The target is a DRBM domain-containing protein from Agaricus bisporus.

Target sequence: MSAHESGYMNKLNTVCNRQGWKLTKDEGVQSGPKHQPIWTGHVYVNGKPFGGQGRSIAAAREAAAMAALDYYRAYNPGVVPSDF

Starting minibinder sequence: MSERERERRRLLARARRRYRESQRRLEELLRQRVAGEISDAAYRRTHRSLAFQQVAQWEIITYLESQ

This is the structural model for those sequences.
Amino acid sequence: MSAHESGYMNKLNTVCNRQGWKLTKDEGVQSGPKHQPIWTGHVYVNGKPFGGQGRSIAAAREAAAMAALDYYRAYNPGVVPSDF
Amino acid sequence: MSERERERRRLLARARRRYRESQRRLEELLRQRVAGEISDAAYRRTHRSLAFQQVAQWEIITYLESQ
């Protein structure tokens, strides 16, 4: 992930707060060799799962949040601010 | 068990398999990106596609479990 792709969890939280949607997350699962771990995590928007992977649980959650924002841009016009 | 219930169980098993398959693909996709085998743009496009597929399977699973 490049540096300009951070902050997706904050943006998703903002969207969820404005819409009154429940945002939760799991604790994640670590796999792969311990010196090159892969974390898999999910964020849940009203129970709808969005998955992500990364080198830490935080990075996995950022990837998951990015997918959630992409989803709501595609399927719920106007709920994700255009500058997100 | 009824024919309707047998069909429901088949559909549910298929959706659960597809969900697990997308999870494995997402794990492999990250490995490819960390290894430098795909670009950031290719990773992002494929990740989005797989994540959308997961949501679709979750919706099928949720519907079938509610029956």

Every structure here is a prediction, and every binding outcome is inferred from those structures rather than measured.

The variant L26N + R48N is expected to leave affinity about where it starts. Binder L26 only grazes target Q53, whereas N26 rests against it. Binder N48 keeps the arginine's contact with target D70 and adds a hydrogen bond, and binder R44 and H47 also gain hydrogen bonds. These additions bring no predicted benefit, so the starting design remains the running best.

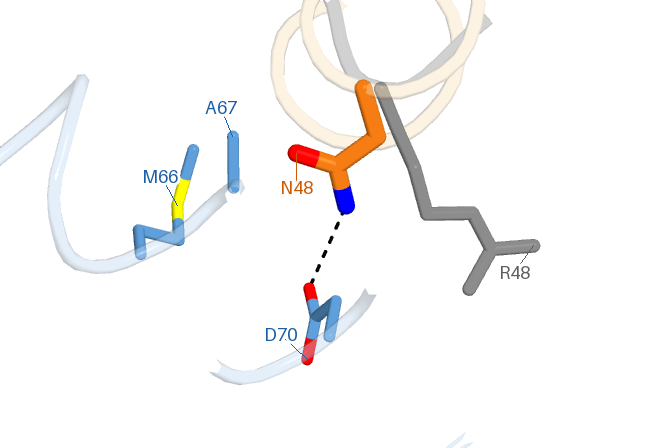
Binder R48N beside target M66, A67 and D70, with the old side chain in gray, the new one in orange and target residues in blue. Here and below, any dashes link polar atoms that lie close in one sampled model; the text counts only contacts that most of the models share.

Q23R + R48E is expected to reduce affinity sharply. Binder Q23 lies at the edge of target T40, H42 and Q53, and binder R48 leans on target D70, but the variant cannot be placed reliably on the target. Glutamate may be repelled by the aspartate, or the longer arginine at binder position 23 may not fit.

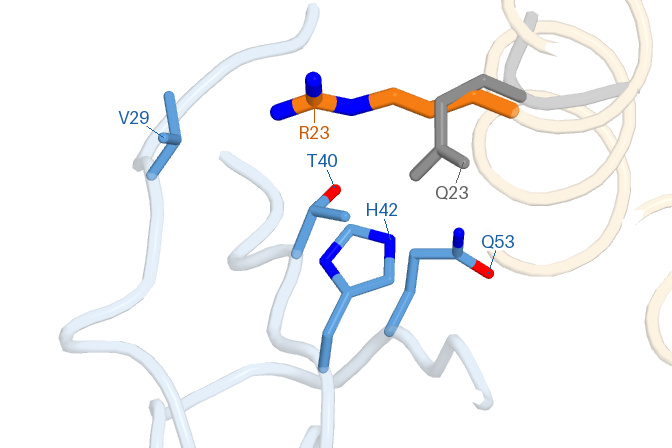
Binder Q23R with target V29, T40, H42 and Q53.

With R48Q + F52V, a large reduction in affinity is expected, and no dependable binding arrangement emerges. Binder F52 normally lays its ring against target D70, Y71 and Y75, a surface that valine is probably too short to cover. The earlier tolerance of asparagine at binder position 48 casts more suspicion on F52V, though neither mutation is tested alone.

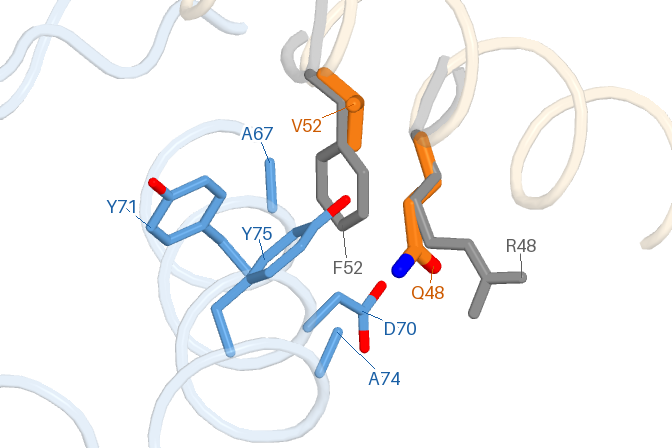
Binder R48Q + F52V, laid onto the earlier design's pose, near target D70, Y71 and Y75.

E27H + R44Q is expected to reduce affinity. Binder H27 settles against target I38, which the glutamate only skims, and binder Q44 keeps the arginine's contact with target M66. Binder F52 even extends its reach to target A74. The contacts do not explain the loss.

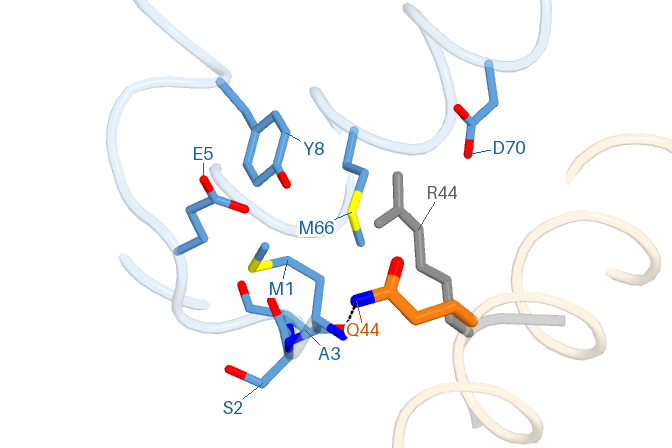
Binder R44Q among target E5, Y8, M66 and D70.

Y19F + R33L is expected to enhance affinity. Either ring at binder position 19 sits against target P49, while binder position 33 goes from brushing target M1 and S2 to brushing only M1. Both mutations remove polar groups, which could suit proline and methionine neighbors, but the contacts change too little to show which matters. Both are carried forward in the new running best.

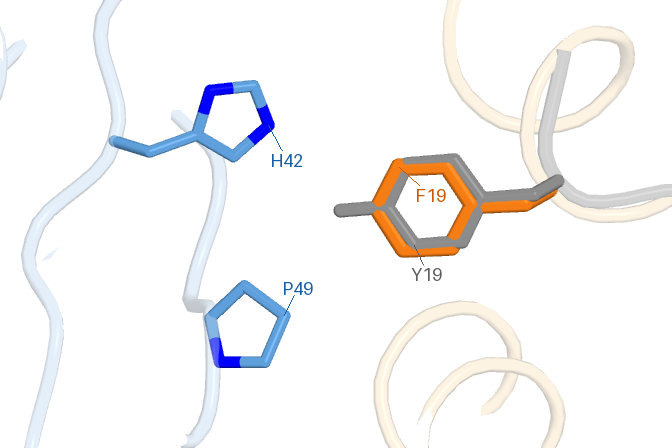
Binder Y19F next to target H42 and P49.

For F52L + V55A, the expectation is greatly reduced affinity. In the running best, binder F52 covers the target helix around Y71, and binder V55 nestles among target K48, F50 and Y71. The variant has no trustworthy placement. Shrinking both side chains plausibly removes much of the nonpolar surface buried where the target's helix meets its sheet.

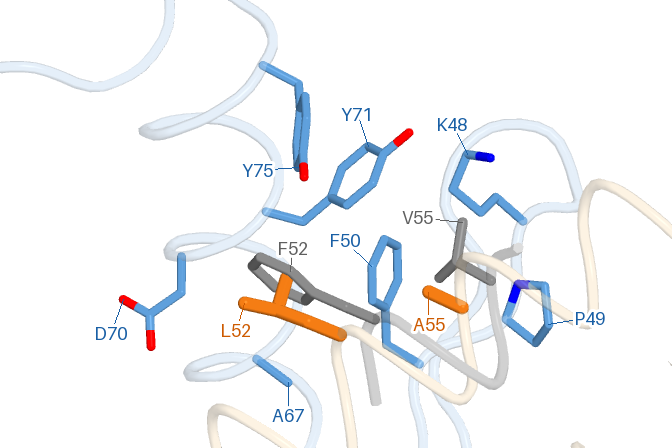
Binder F52L + V55A with target K48, F50, D70, Y71 and Y75.

Q54M + W58R is expected to reduce affinity severely. Binder Q54 makes only glancing contact with target H42 and G51, but binder W58 spreads across target G47, K48 and P49. How the variant would sit is unresolved. Arginine lacks the broad indole face and would bring a positive charge near the target's lysine, making W58R the likelier cause.

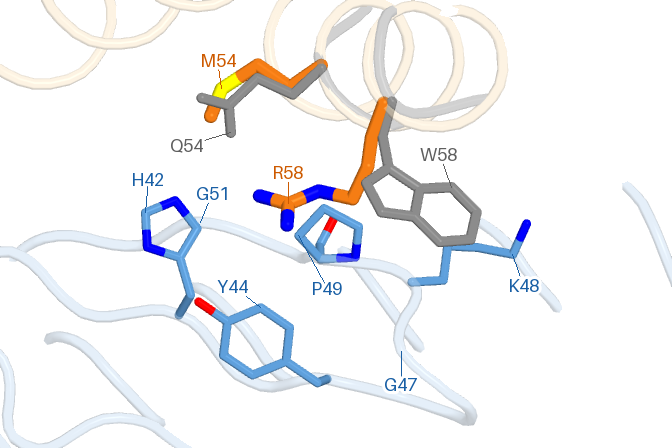
Binder Q54M + W58R, overlaid on the earlier design's pose, with target H42, G47, K48 and P49.

Affinity is expected to fall steeply with F19L + F52Y, and the model finds no convincing complex. Leucine removes the ring that meets target P49, while tyrosine adds a hydroxyl to the ring facing target D70, Y71 and Y75. That hydroxyl would need room and a hydrogen-bond partner if buried, so either conservative-looking mutation could be responsible.

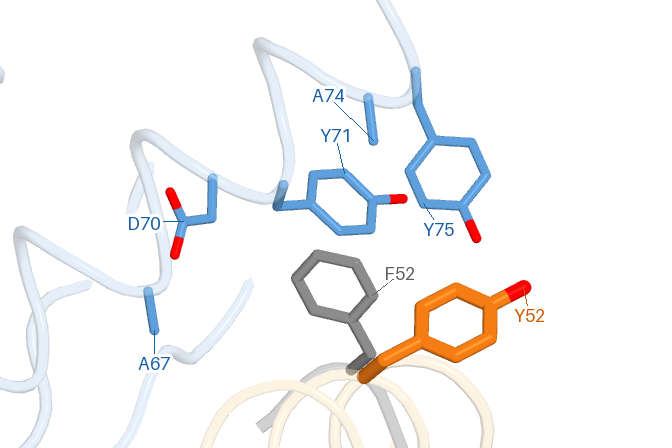
Binder F52Y, placed on the earlier design's pose, beside target D70, Y71, A74 and Y75.

Y43T + H47Y is expected to reduce affinity by a wide margin. Binder Y43 scarcely reaches target Q53, whereas binder H47 hydrogen bonds to the backbone of target G51 and lies against target A63. The variant's position is too uncertain to read new contacts. Histidine spans strand and helix here, and tyrosine may be too large to fit the same way.

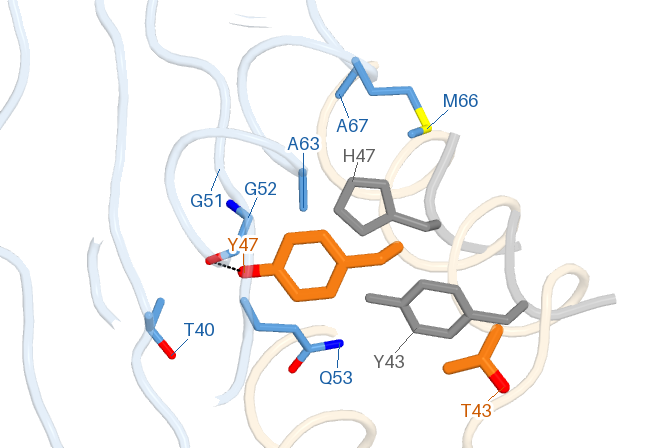
Binder Y43T + H47Y near target G51, Q53, A63 and A67.

L30F + D40S is expected to enhance affinity greatly. Binder F30 meets the same target residues as the leucine, I38, Q53 and G54, and its flat ring may cover them more fully, since glycine leaves the strand surface open. Binder S40 gives up the aspartate's faint contact with target S2, and binder F52 gains target A74. The ring is the more natural explanation, but removing a negative charge may also contribute. Both mutations join Y19F + R33L in the running best.

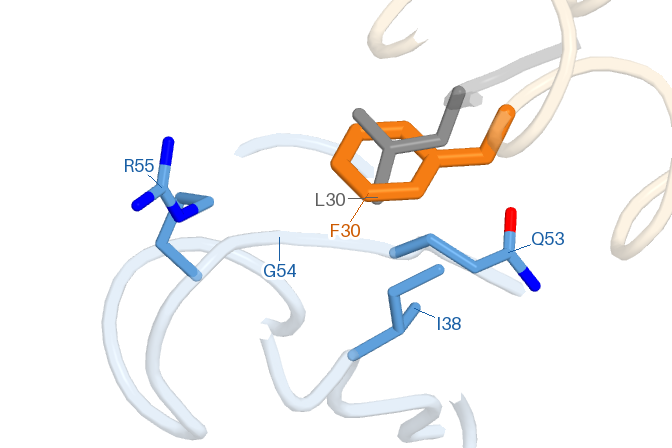
Binder L30F with target I38, Q53, G54 and R55.

The pairing L26K + V55F is expected to reduce affinity heavily, and it yields no reliable complex. Binder L26 is peripheral, just reaching target Q53, while binder V55 is surrounded by target K48, F50 and Y71. A phenyl ring probably overfills the space that valine occupies.

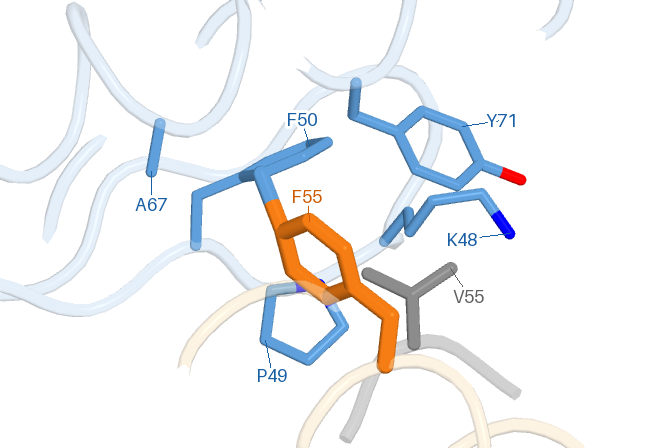
Binder V55F among target K48, P49, F50, A67 and Y71.

Much lower affinity is expected from H47F + V55F, whose placement is also unsettled. Phenylalanine at binder position 47 cannot make a side-chain hydrogen bond to the backbone of target G51. Its cost cannot be separated from the possible crowding of target F50 and Y71 by binder F55.

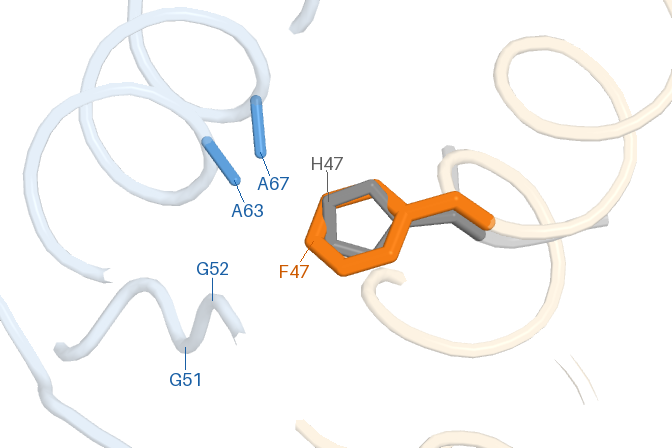
Binder H47F beside target G51, G52, A63 and A67.

F19I + E59W is expected to reduce affinity. Binder I19 does not hold the ring's contact with target P49. In the running best, binder E59 forms a salt bridge with target K48 and a hydrogen bond with target Y71, whereas W59 merely lies against the lysine. Either the lost proline contact or the lost polar pairing could account for the decline.

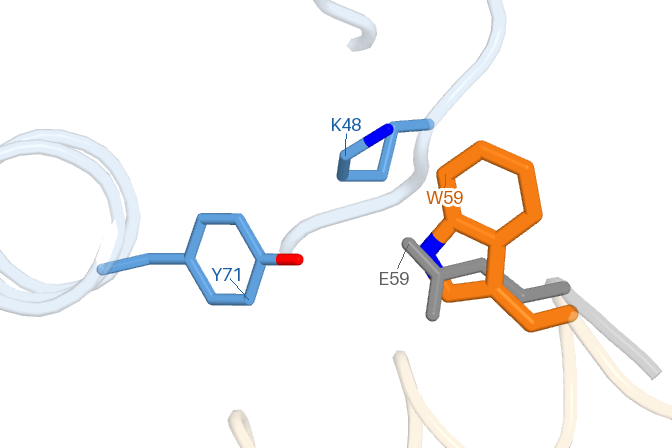
Binder E59W with target K48 and Y71.

No appreciable change in affinity is expected from L26K + E27V. Binder K26 only skims target G51 and Q53, and binder V27 sits more firmly against target Q53 than the glutamate does, while binder H47 loses target A63. The running best is kept. Tolerance of lysine here points to V55F as the problem in L26K + V55F.

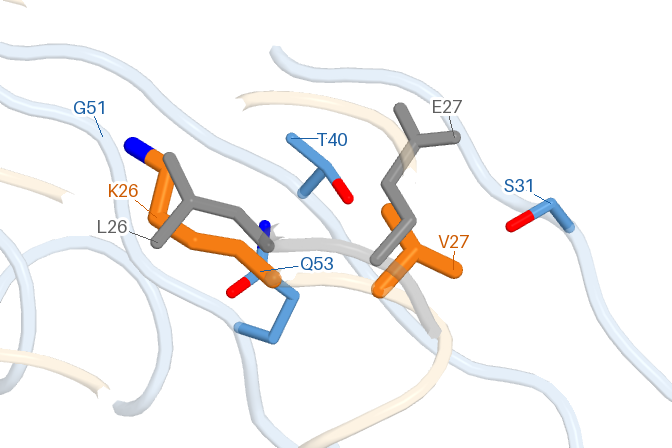
Binder L26K + E27V near target S31, T40, G51 and Q53.

F19Y + L26K leaves expected affinity essentially level and is not carried forward. Binder Y19 keeps the contact with target P49, binder K26 stays peripheral, and a hydrogen bond from binder Q23 to target H42 disappears without evident cost. Either ring seems acceptable at binder position 19, which cautions against crediting the earlier gain to Y19F alone.

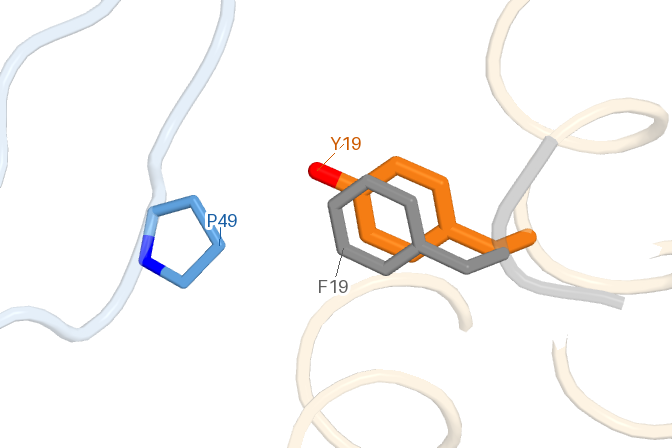
Binder F19Y beside target P49.

E27V + V55F is expected to reduce affinity drastically. No credible arrangement replaces the one in which binder V55 fits among target K48, F50 and Y71. Because E27V is tolerated alongside L26K, and V55F fares badly with every partner, excess bulk at binder position 55 is the most consistent reading.

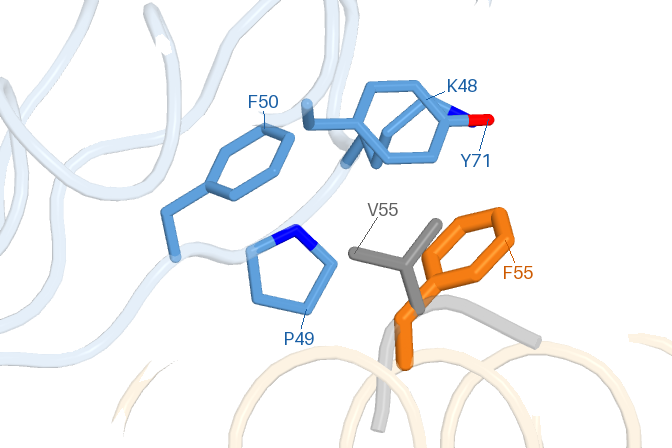
Binder V55F with target K48, P49, F50 and Y71.

With V34W + H47Y, affinity is expected to drop a long way. Binder V34 has no lasting target contact, whereas W34 reaches target Q36 and R55 and hydrogen bonds to the glutamine. Binder Y47 keeps a hydrogen bond to the backbone of target G51 but trades target A63 for G52 and A67. The contacts alone do not explain so large a loss, although every variant with a larger ring at binder position 47 does poorly, suggesting a size limit.

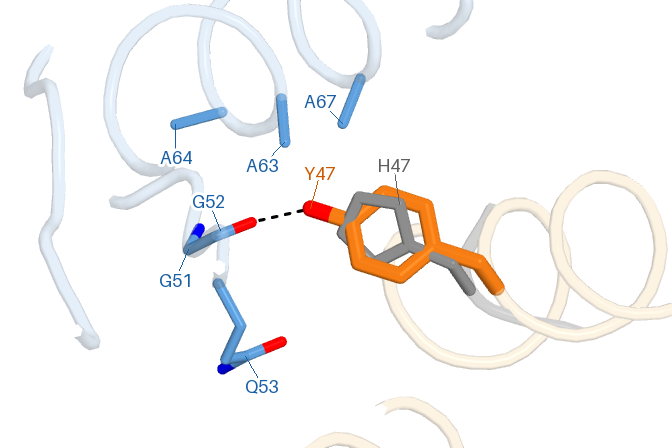
Binder H47Y among target G51, G52, A63 and A67.

F52R + V55L is expected to reduce affinity strongly. Binder R52 hydrogen bonds to the backbone of target D70 and still meets target Y75, but loses the ring's contacts with target Y71 and A74. Binder L55 keeps valine's partners and adds target P49, which binder F19 loses. Polar contacts shift as well: binder R48 gains a salt bridge to target D70, binder Q54 replaces Q23 in bonding to target H42, and binder E59 loses its bond to target Y71. The new interactions apparently cannot make up for the disturbed nonpolar fit.

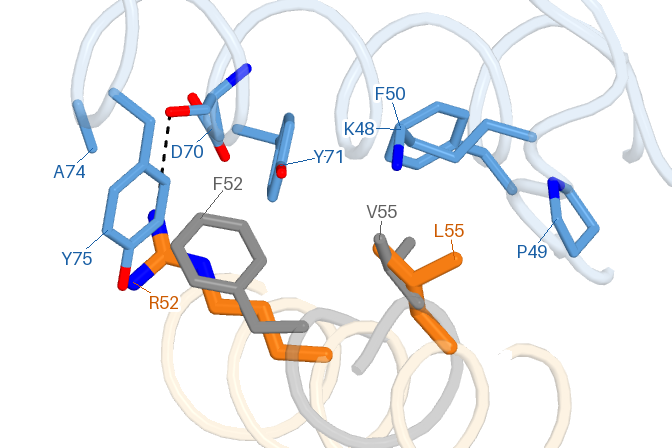
Binder F52R + V55L with target P49, F50, D70, Y71 and Y75.

A major reduction in affinity is expected for F30V + V34M. Binder V30 still contacts target I38 and Q53 but no longer reaches G54, while binder M34 makes new contacts with target I38 and R55. This fits a need to cover target G54, although a penalty for enlarging binder position 34 cannot be excluded.

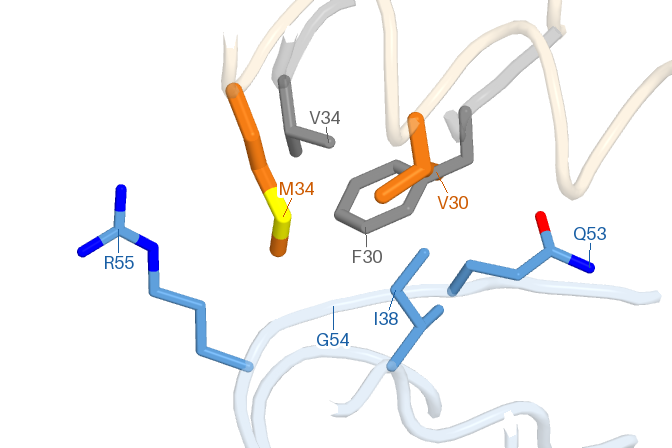
Binder F30V + V34M near target I38, Q53, G54 and R55.

The best design overall carries Y19F + L30F + R33L + D40S. Its interface is predicted with confidence, and the mutations together are expected to enhance affinity greatly over the start.

Final sequence: MSERERERRRLLARARRRFRESQRRLEELFRQLVAGEISSAAYRRTHRSLAFQQVAQWEIITYLESQ

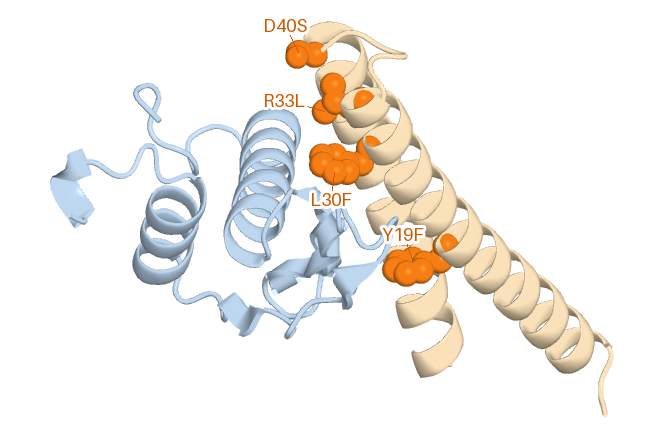
The whole final complex, with the target in pale blue, the binder in pale orange and the side chains changed by Y19F + L30F + R33L + D40S as orange spheres.

For this target, the predictions favor aromatic side chains spread over the sheet and the neighboring helix: binder F30 on target I38, Q53 and G54, binder F52 on target D70, Y71, A74 and Y75, binder W58 across target G47 to P49, and phenylalanine or tyrosine at binder position 19 against target P49. Between them, they favor closely sized residues, with binder H47 bonding to the backbone of target G51 and binder V55 tucked among target K48, F50 and Y71. An acidic binder E59 complements target K48 and Y71. Binder position 26 appears permissive.

Since the mutations all come in pairs, these preferences remain inferences. The predictions disfavor variants that replace binder F52 or W58, shrink F30, enlarge H47, resize V55 or put an aliphatic side chain at position 19, and an acidic residue facing target D70 is also suspect. They favor preserving this fit over collecting extra hydrogen bonds or contacts at its edges.